Mutating a minibinder against a PqqD family chaperone

The surface this binder covers is a largely hydrophobic patch where two helices meet, with a strand along one side and charged residues at the rim. It belongs to a PqqD family peptide modification chaperone from Hydrocarboniphaga.

Target sequence: MQDFEPGAARGLLRLAQGYKVIAAKRSLSGPGGMIPVNELGLAILNLCNGTLDAQGIESRVRGQFGGSTQDLEEFIGALKTRGWISCD

Starting binder, 92 residues: SPFFLLDANFIKALFRFFFGYDGEEEEEEDEEKVKRALERILEFMNSMRDELKEELKMTDKDIKELKKEVAGAKTNKEAGEILINKIKEYQQ

Predicted structure:
Amino acid sequence: MQDFEPGAARGLLRLAQGYKVIAAKRSLSGPGGMIPVNELGLAILNLCNGTLDAQGIESRVRGQFGGSTQDLEEFIGALKTRGWISCD
Amino acid sequence: SPFFLLDANFIKALFRFFFGYDGEEEEEEDEEKVKRALERILEFMNSMRDELKEELKMTDKDIKELKKEVAGAKTNKEAGEILINKIKEYQQ
């Protein structure tokens, strides 16, 4: 199965090991410390729970916040590349 | 290290999606929203203090001055540009 390559857009996304949302502090906790987030960031991170791929997350965020979520899939990919979220 | 945390493009995305309200904020002059966004940016800089010193070779004085410039910004976009431009200067 090593020849199968799950892409970021096809895989279900969750916070990577060592990362968790601290809702009371509106922050993402990780190995390097706390990263504060606004309401939009909190919604994105809470949807990284193993049930949605990048398109699913973007669709939910757009429905909740409306407005401009253009490039959100690209941002989700960047979070994955940086190891803040993972595709398992 | 193969992983450079202070990449300017990634920092731009953090500003758009995590630190400020989005770029389509209806009331850009809503002082409370701008103040909260600036606070998040400054808190982020605090959490990245070691990276600023190690990756960019910034001194404590440099970081203090940069935080002062960011705190003086009038918009989230301005604050983001200040930080990103400084990062690019030090990465040369």
């Amino acid at each position: 199965m090593q020849d199968f390559e799950p892409g970021a857009a096809r895989g279900l996304l969750r916070l990577a090991q060592g990362y968790k949302v601290i809702a009371a502090k509106r922050s993402l906790s990780g190995p390097g410390g706390m990263i504060p987030v606004n309401e939009l960031g909190l919604a994105i991170l809470n949807l990284c729970n193993g049930t949605l791929d990048a398109q699913g997350i973007e669709s939910r965020v757009r429905g909740q916040f409306g407005g401009s979520t253009q490039d959100l899939e690209e941002f989700i990919g960047a979070l994955k590349t940086r190891g803040w979220i993972s595709c398992d | 290290s193969p992983f450079f945390l202070l990449d300017a493009n990634f920092i731009k995305a953090l500003f758009r999606f995590f630190f400020g309200y989005d770029g389509e904020e209806e009331e850009e002059e809503d002082e409370e929203k701008v103040k909260r966004a600036l606070e998040r940016i400054l808190e982020f800089m605090n959490s990245m203090r070691d990276e600023l010193k190690e990756e960019l070779k910034m001194t404590d004085k440099d970081i203090k001055e940069l935080k002062k410039e960011v705190a003086g910004a009038k918009t989230n976009k301005e604050a983001g540009e200040i930080l990103i431009n400084k990062i690019k200067e030090y990465q040369q």

The structures and binding effects described here all come from computational prediction, with no laboratory measurement behind them.

The binder's first helix lays Phe10, Leu14, Phe17 and Phe18 across the patch, around target Phe75, while its second helix runs past target Pro36. Each step makes one mutation in the reference, our best design so far.

Step 1. F44E replaces a phenylalanine in the binder's second helix that only grazes target Ile35 and Pro36. Predicted affinity falls sharply, and the model cannot place the binder with confidence. Such light contact hardly explains this; perhaps the ring supports the binder's own core, where a charge would be costly.

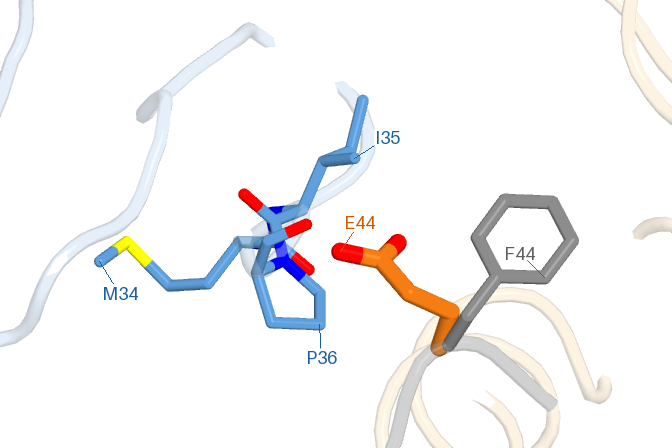
F44E overlaid on the reference pose near target Met34, Ile35 and Pro36, with the old side chain gray, the new one orange and target residues blue. In every panel, a dashed line is a polar contact in that particular model; a bond that most other predictions lack is treated as absent in the text.

Step 2. L5M changes a leucine in the binder's N-terminal loop that rests against target Arg82. The variant comes out far ahead in the prediction and becomes the reference. Methionine keeps that contact, reaches target Trp84 and adds a backbone hydrogen bond to Arg82, while binder Phe3 settles on target Thr81. The longer, unbranched chain probably lets the loop sit closer.

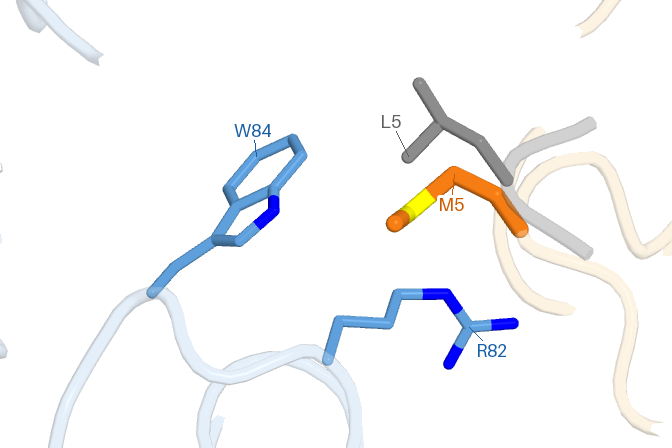
L5M beside target Arg82 and Trp84.

Step 3. L14V shortens a first-helix residue that lies against target Phe75 and Trp84. The predicted effect is strongly negative, and no reliable complex emerges. Valine probably leaves a gap beside those rings, and it also suits a helix less well.

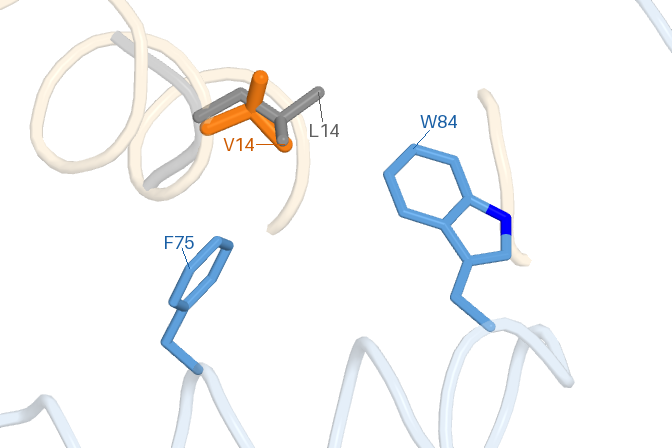
L14V overlaid on the reference pose, with target Phe75 and Trp84.

Step 4. A13L enlarges the neighboring alanine, which touches target Phe75. Predicted affinity holds about level, so alanine stays. Leucine adds contact with target Glu74, and binder Asn9 and Arg16 gain hydrogen bonds to target Glu74 and Ser68, respectively. However, binder Phe18 leaves target Leu79, and binder Ser47 loses its hydrogen bond to target Met34. Gains and losses seem to cancel.

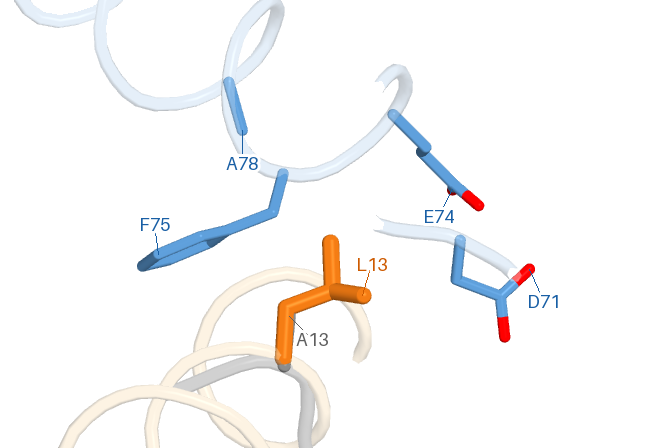
A13L among target Asp71, Glu74, Phe75 and Ala78.

Step 5. M48E puts an acid in the second helix, where methionine contacts target Ile35 and Trp84. This is predicted to impair binding severely. Glutamate forms a salt bridge with target Arg82, but the hydrophobic contacts go, and binder Phe3 and Phe4 lose their hold on the target's Thr81 and Arg82 region. The ion pair apparently cannot repay those losses.

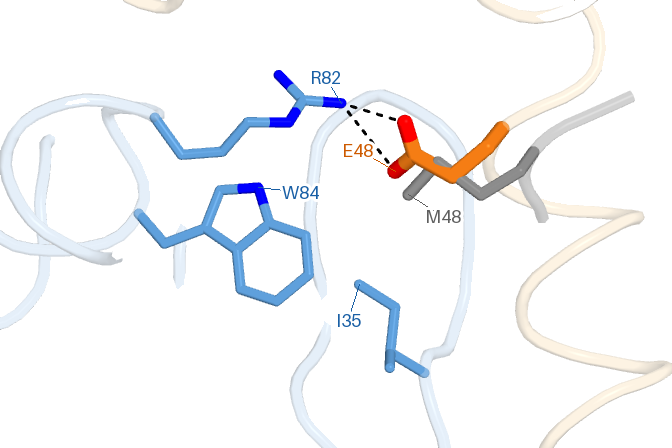
M48E with target Ile35, Arg82 and Trp84.

Step 6. E43A trims a second-helix glutamate that leans on target Pro36. Predicted affinity rises, and we carry this mutation forward alongside L5M. Alanine still touches Pro36, and binder Phe19 and Phe44 now pack against target Ile35, although the Ser47 bond to target Met34 disappears. A small, uncharged, helix-favoring residue may fit this nonpolar strand better.

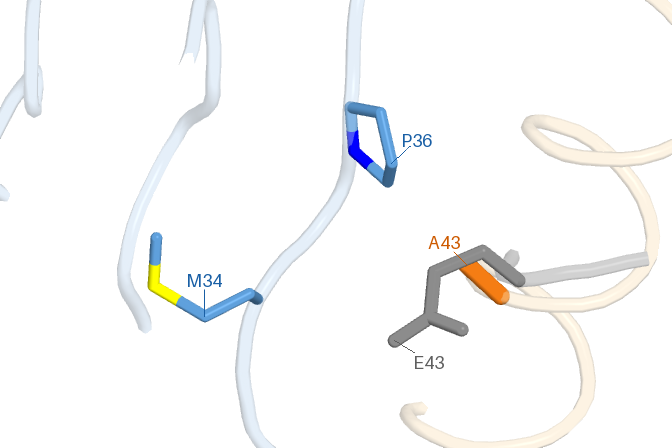
E43A next to target Met34 and Pro36.

Step 7. F4H alters a loop residue whose backbone hydrogen-bonds to target Arg82. The predicted effect is neutral, and the reference stands. Histidine keeps the same bond, as we might expect of a contact that does not use the side chain.

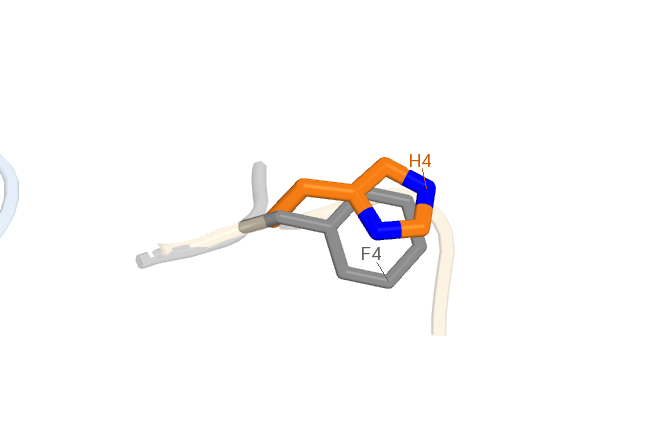
F4H, with no target residue near enough to draw.

Step 8. K35E reverses the charge of a second-helix lysine that has no lasting contact with the target. The prediction is essentially unchanged, so we keep lysine. Glutamate makes no lasting contact either, which probably explains the indifference.

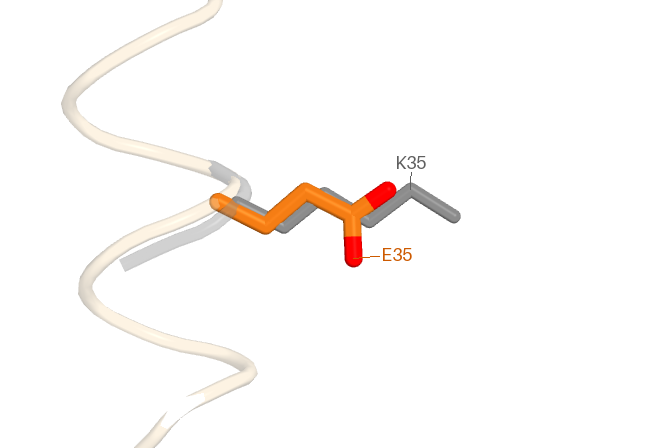
K35E, with no target residue within drawing range.

Step 9. R40N shortens a second-helix arginine that stretches along target Pro36, Val37 and Asn38. The variant comes out behind in the prediction. Asparagine reaches only Pro36. Binder Phe19 gains that proline too, but binder Phe18 and Gly20 each lose a backbone hydrogen bond to Asn38, and Phe44 leaves target Ile35. Arginine's reach to Asn38 may steady this whole region.

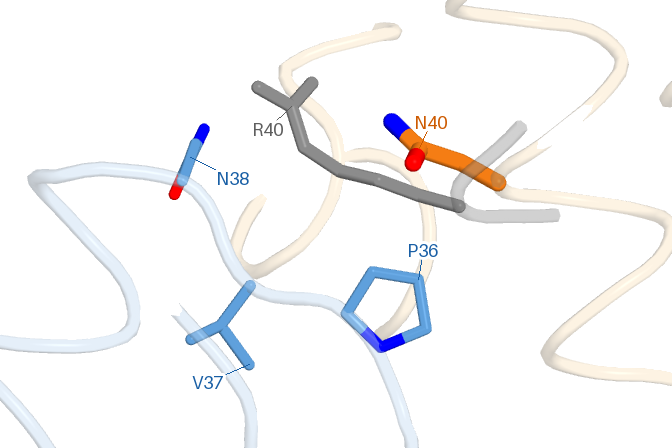
R40N alongside target Pro36, Val37 and Asn38.

Step 10. R40Y puts an aromatic ring in place of the same arginine. Here predicted affinity falls steeply. Tyrosine covers target Pro36 and Val37 but also misses Asn38, and the binder's Gly20 and Phe44 contacts are again lost. New hydrogen bonds from binder Arg16 to target Ser68 do not compensate. Bulk, it seems, cannot substitute for a long, flexible, positively charged chain.

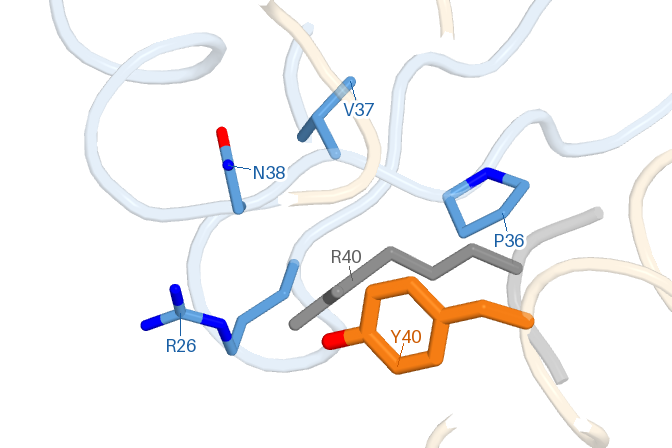
R40Y with target Arg26, Pro36, Val37 and Asn38.

Step 11. F10Y adds a hydroxyl to a first-helix ring nestled among target Phe75, Ala78, Leu79, Arg82 and Trp84. The mutation is predicted to impair binding greatly, leaving the binder's position uncertain. The pocket likely fits phenylalanine closely, with little room for an added polar group.

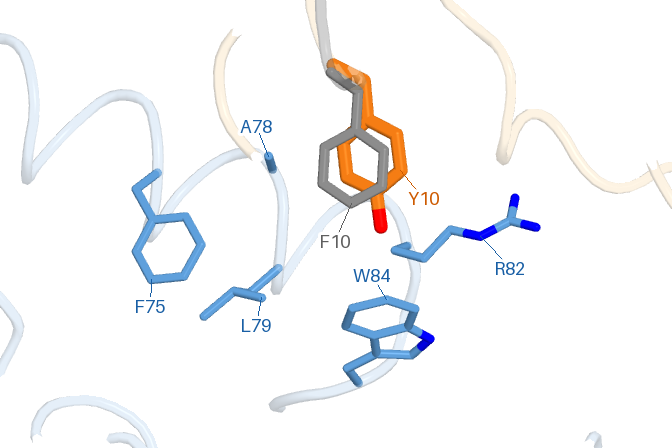
F10Y among target Phe75, Ala78, Leu79, Arg82 and Trp84.

Step 12. M5L restores the original leucine, while keeping Ala43, where methionine touches target Arg82 and Trp84. In the prediction, this variant comes out far behind. Leucine retains only the packing against Arg82; the backbone bonds from binder positions 4 and 5 vanish, as does Phe3's contact with target Thr81. This supports the idea that methionine seats the whole loop.

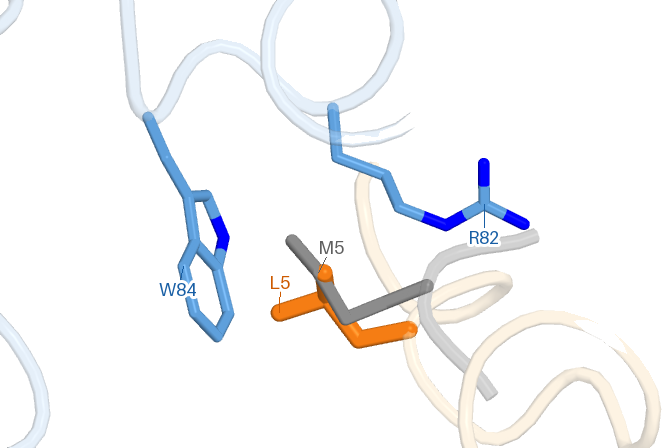
M5L beside target Arg82 and Trp84.

Step 13. R16Y replaces a first-helix arginine that forms a salt bridge with target Asp71 and hydrogen-bonds to the backbone of target Gln70. The predicted effect is negative. Tyrosine makes neither interaction and merely brushes target Asn38 and Leu40, while binder Met5 loses its bond to target Arg82. This acidic rim appears to favor a positive partner.

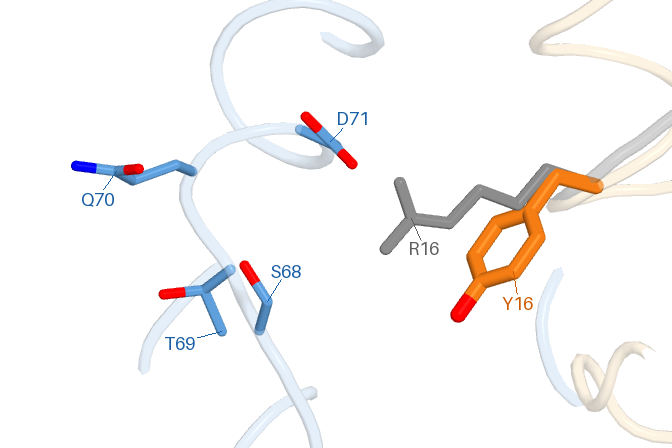
R16Y near target Ser68, Thr69, Gln70 and Asp71.

Step 14. F10M offers a flexible hydrophobic chain in place of the ring held between target Phe75, Leu79 and Trp84. Predicted affinity falls heavily, with no trustworthy binding geometry. Hydrophobicity alone seems insufficient; the pocket probably needs the ring's flat, rigid shape.

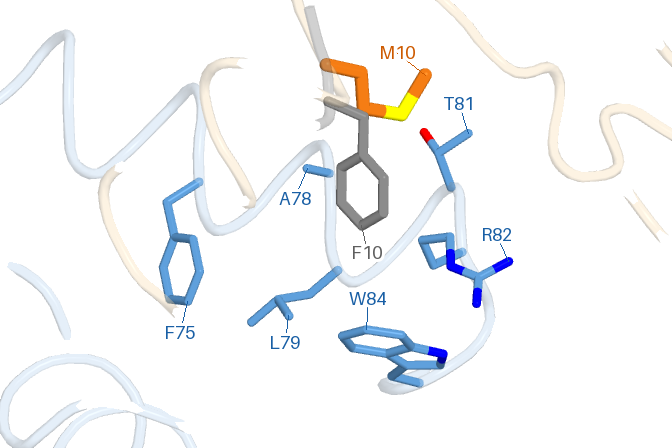
F10M with target Phe75, Ala78, Leu79, Thr81, Arg82 and Trp84.

Step 15. S47Q lengthens a second-helix serine that touches target Gly33. The change is predicted to impair binding. Yet glutamine keeps that contact, hydrogen-bonds to the Gly33 backbone and reaches target Met34. The contacts do not explain this result, a reminder that adding them need not help.

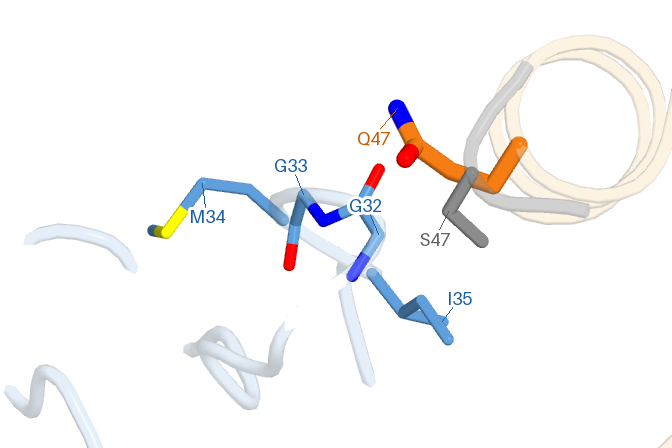
S47Q beside target Gly32, Gly33, Met34 and Ile35.

Step 16. D7F swaps out a loop aspartate that forms a salt bridge with target Arg82. The predicted effect is large and negative. Phenylalanine lies against Arg82, and binder Glu55 takes up a salt bridge with it, but binder Phe4 and Met5 lose their backbone bonds and Phe3 leaves target Thr81. Aspartate may hold the arginine where the loop can engage it.

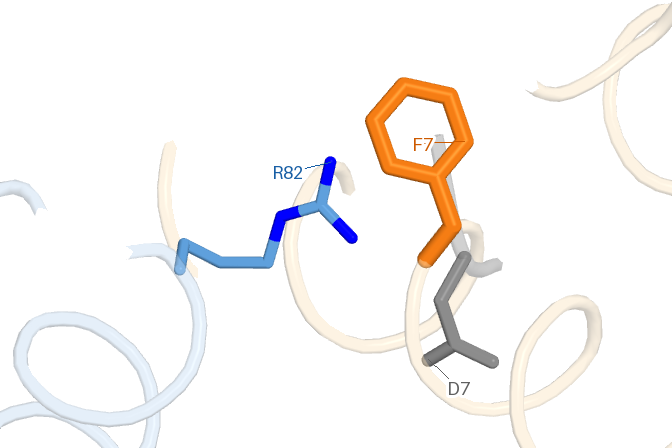
D7F next to target Arg82.

Step 17. F10V puts a small, branched side chain where the ring meets target Phe75, Trp84 and their neighbors. The variant comes out far behind in the prediction, again without a dependable pose. Valine presumably underfills the pocket. Together with tyrosine and methionine, it suggests a site that selects for size, shape and nonpolar character at once.

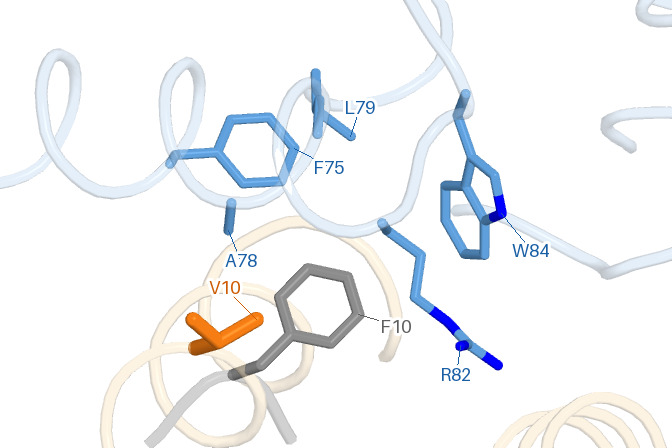
F10V among target Phe75, Ala78, Leu79, Arg82 and Trp84.

The best design overall carries L5M/E43A. It comes out far ahead of the start in the prediction, and its interface is modelled with confidence.

Final sequence: SPFFMLDANFIKALFRFFFGYDGEEEEEEDEEKVKRALERILAFMNSMRDELKEELKMTDKDIKELKKEVAGAKTNKEAGEILINKIKEYQQ

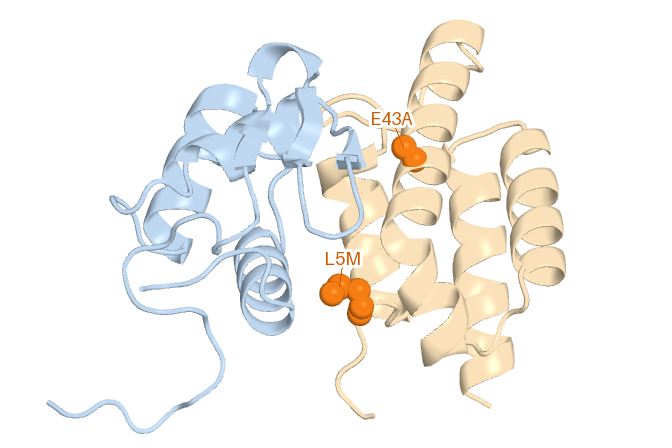
The final complex, with the target pale blue, the binder pale orange and the side chains that differ from the start as orange spheres.

So what does this target want? At the center, the predictions favor phenylalanine at binder position 10 and leucine at 14, against target Phe75 and Trp84. Binder Phe17 and Phe18 also make broad contact, though neither was mutated. Around target Arg82, the favored arrangement is a loop with methionine at 5 and aspartate at 7. Arginine is preferred at 16, facing target Asp71, and at 40, reaching target Asn38. Along the target's strand, the predictions favor alanine at 43, serine at 47 and hydrophobic residues at 44 and 48. Binder positions 4, 13 and 35 tolerate the substitutions tried.

The predictions argue against shrinking the central hydrophobic side chains, reshaping the ring at 10, placing acids at 44 or 48, and trading the charged residues at 7, 16 or 40 for aromatic rings.